The target is a PRC-barrel domain-containing protein from Bacillus.

Target sequence: MRTFSLLKGLPVYDEVGKVQGHVCDLVISNEGSVMGLLMNRKTLFKKTCLVSLRDVVSFASKGITVRQIPKSSTMNHNKVYTLQHQRAIANKMIMNDYGEEMGLLDDVYFSEQVGTIVAYEISNGFFSDITDGKKTVHARKPPSLGGDTIEISPIMY

Starting binder sequence: NLKKEIKEAFEKIYKVLKRKGVSPAALRFAKRQREEFDNKTYSKEELEKFLQRLKEKEKKYENSQ

Every structure and effect described here is a computed prediction, plausible but untested by experiment.

## Candidate 1

What happens if the binder takes F to V at position 10, Q to Y at 33, F to H at 50 and L to I at 54? The first three residues all touch the target's F127, while L54 meets its F126.

Result: The set is predicted to be very harmful, leaving no reliable placement on the target. The cover around these two target rings may be disrupted.

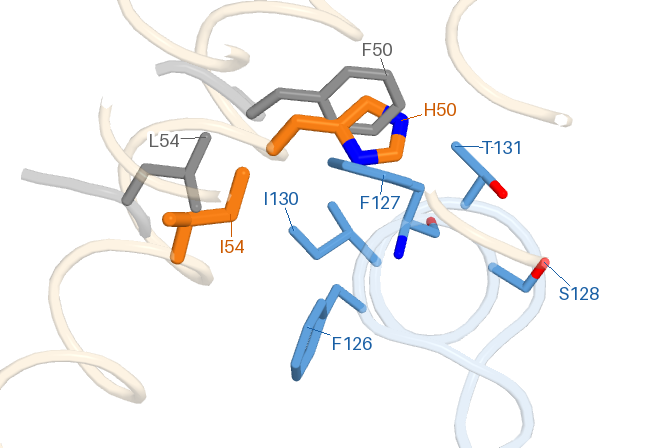
Binder mutations F to H at 50 and L to I at 54 near target F126 and F127, with old side chains gray, new ones orange and target residues blue. Only one of the repeated predictions is pictured each time, with dashes for its possible hydrogen bonds; a bond that most other predictions lack is treated as absent in the text.

## Candidate 2

How about I to L at position 6, F to W at 10, F to W at 29 and R to V at 32? I6 and F10 touch target F127, F29 lies against target M93, G103, L104, N124 and G125, and R32 forms a salt bridge with target E101.

Result: A very harmful change is predicted, with no dependable complex. Valine cannot keep the salt bridge, and the tryptophans may be too bulky.

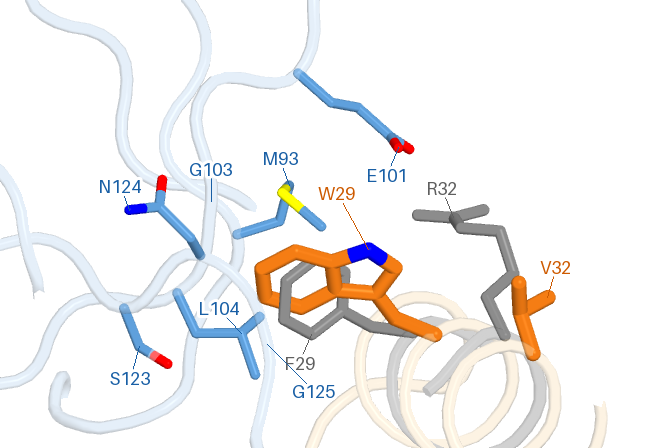
F to W at 29 and R to V at 32, near target M93, E101 and L104.

## Candidate 3

What follows from A to P at position 26, F to K at 37, E to V at 46 and L to I at 54? In that order, the old residues graze target N91 and L104, touch F127, touch T131 and touch F126.

Result: These mutations are predicted to be very harmful, and the docking becomes uncertain. Proline may strain the second helix, and lysine puts a charge beside a nonpolar ring.

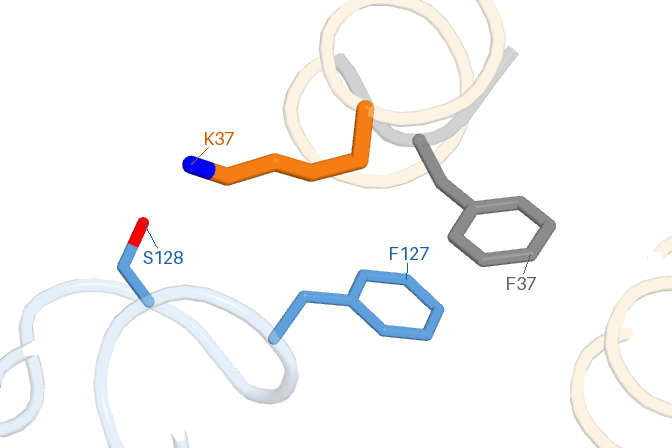
F to K at 37, beside target F127 and S128.

## Candidate 4

Does Y to F at position 61 matter? Y61 makes no lasting contact with the target.

Result: It is predicted to be harmless, with no gain either. F61 also stays clear of the target, so the hydroxyl seems dispensable here. The working design remains the starting sequence.

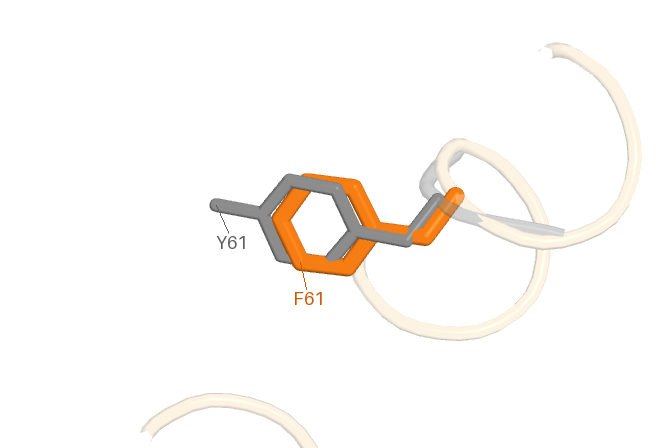
Y to F at 61, with no target residue close enough to draw.

## Candidate 5

What about F to I at position 29, Q to W at 33, Y to Q at 42 and L to I at 54? F29 covers the target's M93 and L104 patch, Q33 meets its G125 and F127, Y42 grazes its F127, and L54 touches its F126.

Result: The combination is predicted to be very harmful, and no convincing arrangement emerges. Losing the broad ring at 29 is one possible cause among several.

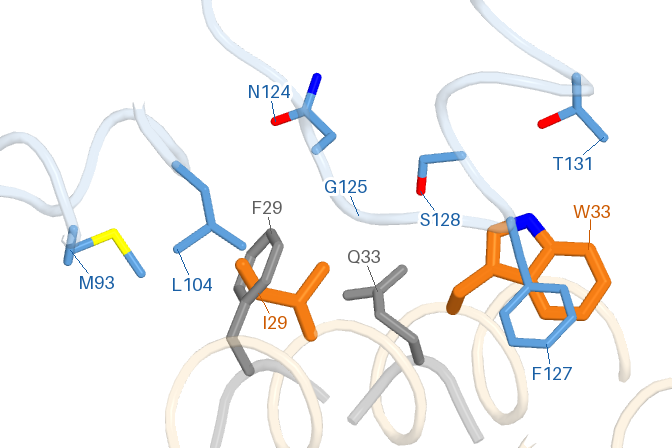
F to I at 29 and Q to W at 33, near target M93, G125 and F127.

## Candidate 6

What does A to F at position 25 do? A25, in the second helix, touches target M93.

Result: This mutation is predicted to be helpful and enters the working design. F25 keeps M93 and reaches target T149, probably covering surface that alanine is too short to bury.

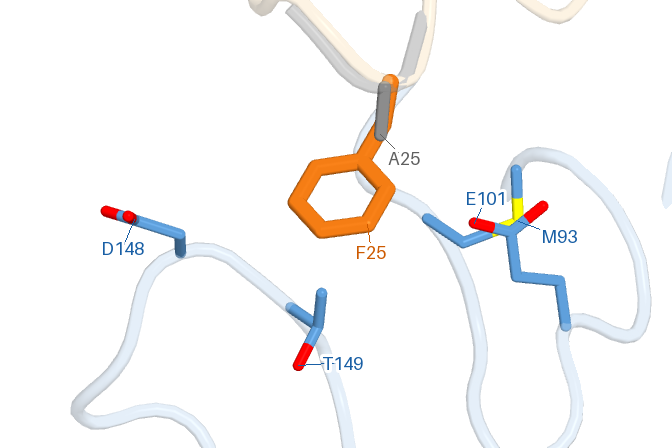
A to F at 25, near target M93 and T149.

## Candidate 7

How does the binder respond to F to V at position 10, A to S at 26, F to L at 29 and Q to M at 33? F10 and Q33 touch target F127, while A26 grazes target L104 and F29 rests against it.

Result: The prediction is very harmful, with no trustworthy placement. Two rings give way to smaller side chains, which may leave gaps.

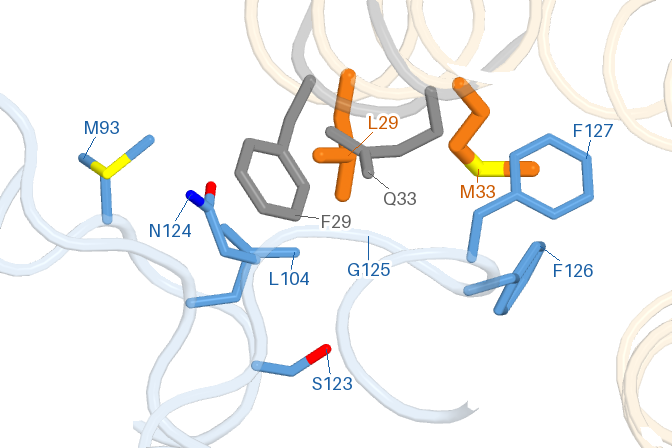
F to L at 29 and Q to M at 33, near target M93, L104 and F127.

## Candidate 8

What of F to I at position 10 alone? F10, in the first helix, contacts target F127.

Result: This single mutation is predicted to be very harmful, leaving the complex unresolved. Being nonpolar is apparently not enough: phenylalanine's shape may support both the contact and the binder's own fold.

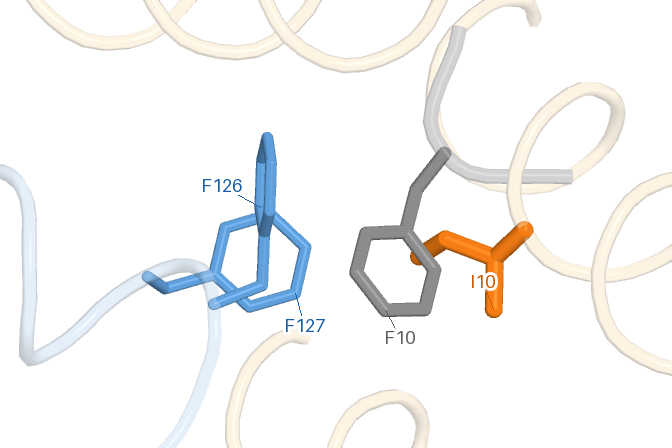
F to I at 10, near target F126 and F127.

## Candidate 9

How does K to Y at position 57 fare? In the working design, K57 only brushes target F126.

Result: It is predicted to be harmful and is dropped. Y57 does make fuller contact with F126, so the contacts do not explain the loss.

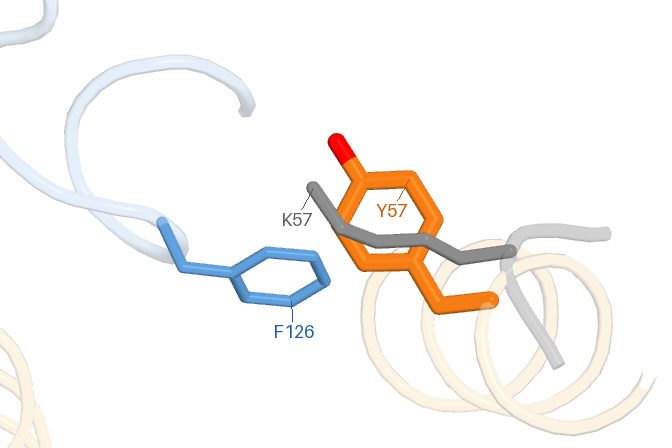
K to Y at 57, beside target F126.

## Candidate 10

What comes of F to Y at position 25, F to W at 29, F to I at 37 and L to Y at 54? F25 and F29 share target M93, F37 touches target F127, and L54 touches target F126.

Result: Together they are predicted to be very harmful, with no credible docking. Three side chains grow at once, so crowding is plausible.

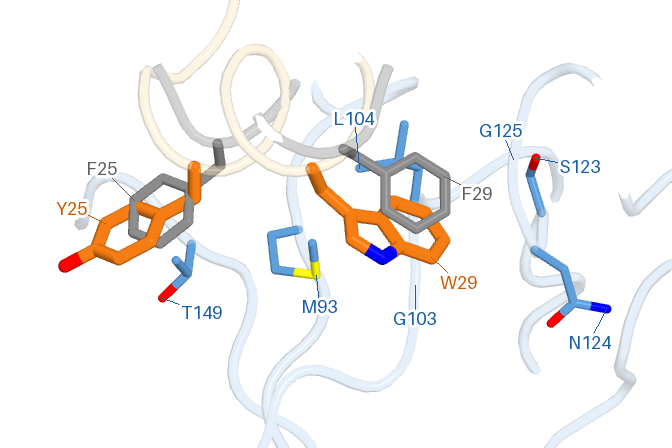
F to W at 29 and F to Y at 25, near target M93, L104 and T149.

## Candidate 11

What about A to V at position 26 alone? A26 lightly touches target N91 and L104.

Result: A helpful effect is predicted, and V26 joins the working design. It adds a light touch on target M93, while binder S23 now meets target D148. Valine may fill a little spare room.

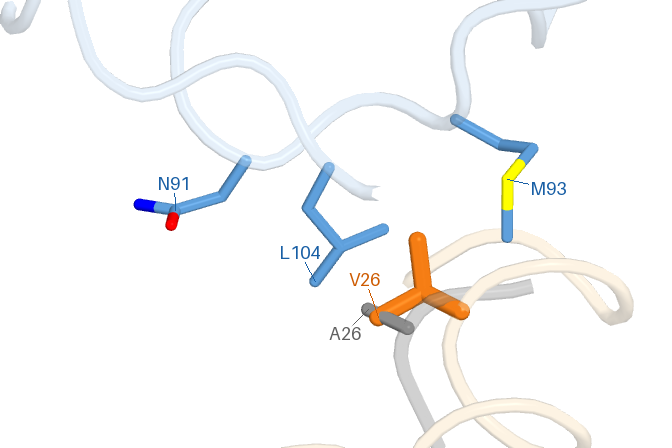
A to V at 26, near target N91, M93 and L104.

## Candidate 12

What happens with S to G at position 23, R to H at 28, F to I at 29 and R to Y at 53? S23 touches target D148, R28 grazes target E101, F29 covers the target's M93 patch, and R53 lies against its F126 and I130.

Result: This group is predicted to be very harmful, and the binder finds no settled position. Replacing F29 is again a suspect, though unproven.

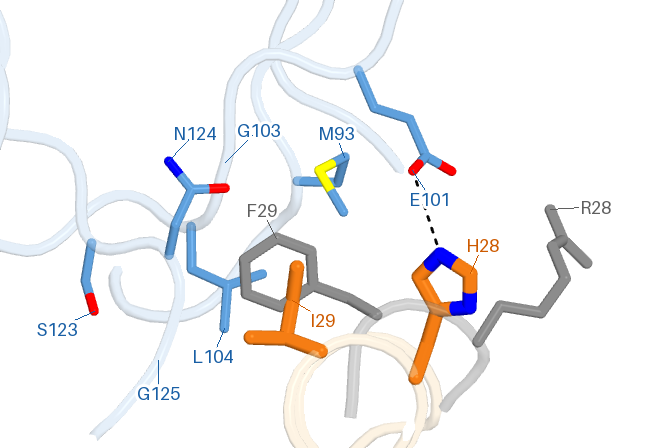
F to I at 29 and R to H at 28, near target M93, E101 and L104.

## Candidate 13

And F to L at position 25, E to F at 46, F to I at 50 and K to E at 60? F25 touches target M93, D148 and T149, E46 touches target T131, and F50 touches target F127, I130 and T131. K60 has no regular partner.

Result: The four are predicted to be helpful, and all enter the working design. F46 takes over the target residues F50 covered, I50 meets target F126, F127 and I130, and E60 hydrogen-bonds to target N91, as does binder K57. L25 keeps only M93, and binder I6 and F10 lose F127. Better nonpolar cover from the third helix may outweigh these losses, but no mutation can be credited alone.

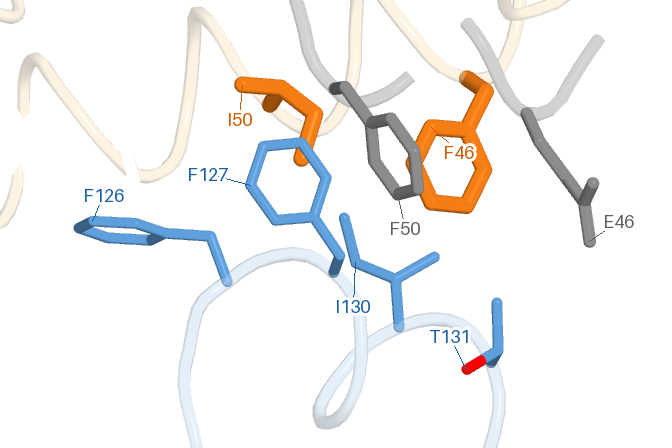
F to I at 50 and E to F at 46, near target F126, F127, I130 and T131.

## Candidate 14

What does I to T at position 50 do? I50 sits against target F126, F127 and I130.

Result: It is predicted to be very harmful, with no reliable complex. Threonine is branched like isoleucine but smaller and polar, likely a poor match for these greasy neighbours.

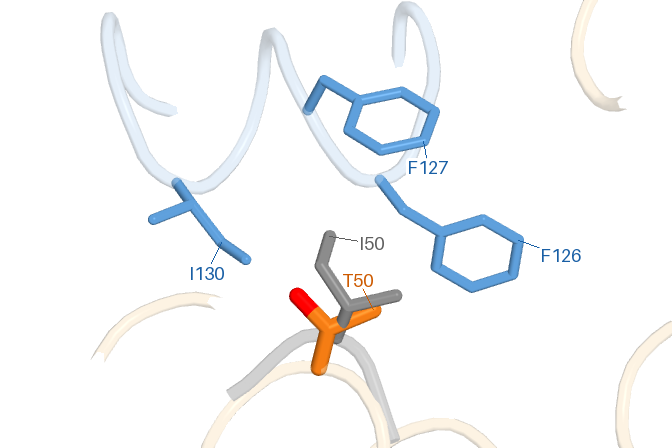
I to T at 50, near target F126, F127 and I130.

## Candidate 15

What about Q to M at position 33, K to L at 49, N to L at 63 and Q to S at 65? Q33 hydrogen-bonds to the backbone of target F126, K49 touches target I130, and N63 grazes target Q84 and H85. The backbone of Q65 bonds to those of target H85 and R87.

Result: The set is predicted to be very harmful, and placement becomes uncertain. Methionine cannot replace the hydrogen bond of Q33, which may contribute.

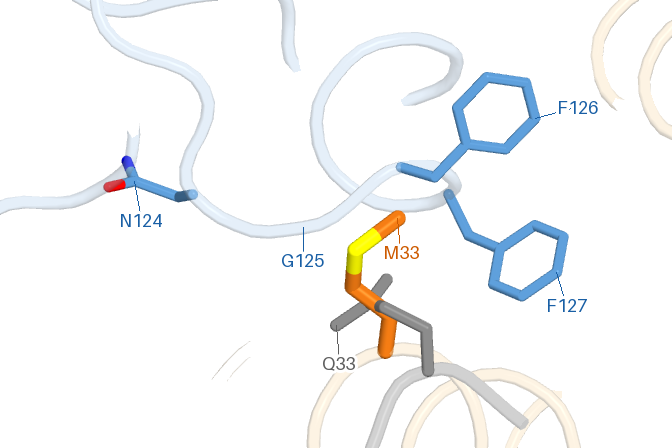
Q to M at 33, near target G125 and F126.

## Candidate 16

What follows from P to N at position 24, L to F at 25, K to R at 44 and R to Y at 53? P24 and K44 have no stable target contact, L25 touches target M93, and R53 meets target F126 and I130.

Result: These are predicted to be helpful and join the working design. Y53 hydrogen-bonds to target S123 and D129 and lies against G125, F126 and I130. F25 spans target M93, M95, D148 and T149, while N24 and R44 make no lasting contact. Binder E36 and F37 shift from target F127 to F126, and R28 loses its salt bridge to target E101. The two new rings plausibly drive the gain, though neither is isolated here.

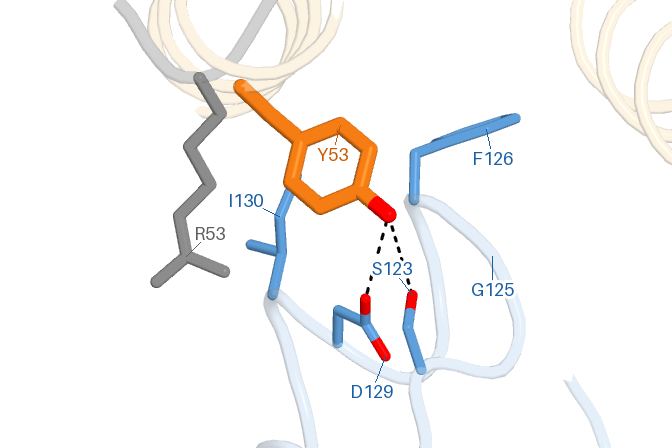
R to Y at 53, near target S123, F126, D129 and I130.

## Candidate 17

How do F to S at position 10, I to M at 50, K to R at 57 and E to K at 60 fare? F10 and I50 now touch target F126, and K57 grazes target N91 and S123. E60 hydrogen-bonds to N91 but sits near the like-charged target D106.

Result: A very harmful outcome is predicted, with no dependable docking. Any charge relief at 60 may be swamped by losing F10, as candidate 8 suggests.

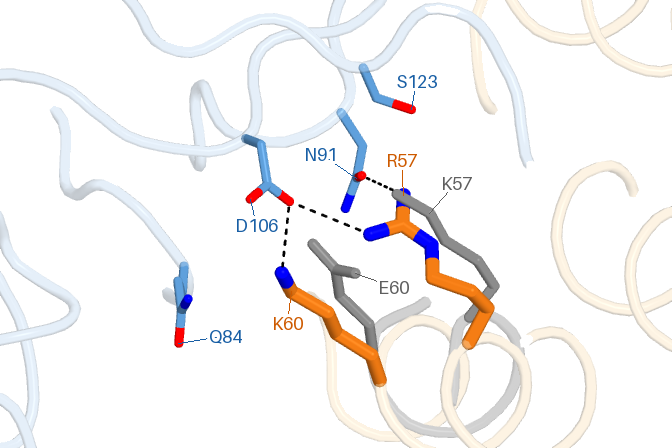
K to R at 57 and E to K at 60, near target N91, D106 and S123.

## Candidate 18

What of F to P at position 25, Y to R at 53, S to Q at 64 and Q to N at 65? F25 covers the target's M93 patch, Y53 bonds to its S123 and D129, S64 grazes its Q84 and A88, and Q65 pairs with the backbone of its H85.

Result: The mutations are predicted to be harmful and are dropped. P25 retains only target M93 and R53 only target F126, while N65 keeps the backbone bond. A new hydrogen bond from Q64 to the backbone of target A90 and the restored salt bridge of binder R28 apparently cannot compensate.

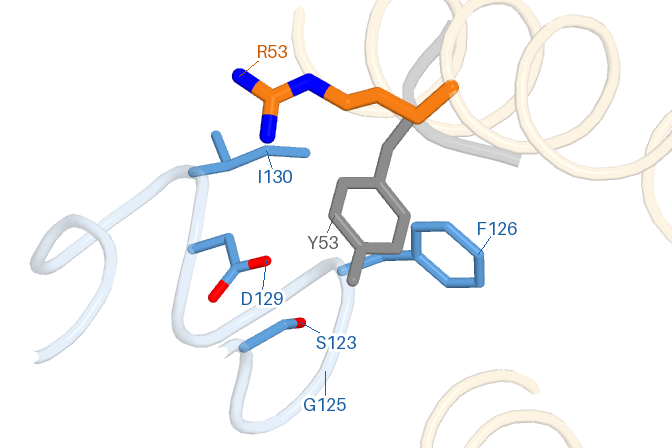
Y to R at 53, near target S123, F126 and D129.

## What this target wants

The best design is candidate 16, predicted to be far better than the start: NLKKEIKEAFEKIYKVLKRKGVSNFVLRFAKRQREEFDNKTYSREFLEKILQYLKEKEKEYENSQ

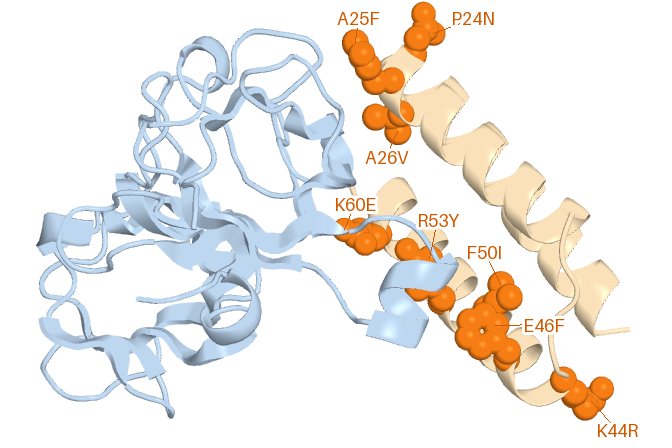
The final complex, with the target pale blue, the binder pale orange and side chains that differ from the start as orange spheres.

The predictions favor largely nonpolar cover for the target's F126, F127, I130 and T131, supplied by binder F10, F37, Y42, F46, I50 and Y53. Position 10 appears to need its phenylalanine, and 50 a substantial nonpolar side chain. Around target M93 and L104, they favor F29, phenylalanine at 25 (though leucine is accommodated) and a compact valine at 26.

Polar contacts complete the modelled interface: binder R32 with target E101, Q33 with the target's F126 backbone, Y53 with its S123 and D129, E60 with its N91, and the Q65 backbone with its H85.

The clearest things to avoid are isoleucine at 10, threonine at 50 and tyrosine at 57, each predicted to be harmful alone. Replacing F29 or Q33 also looks risky, although those mutations only ever come with others.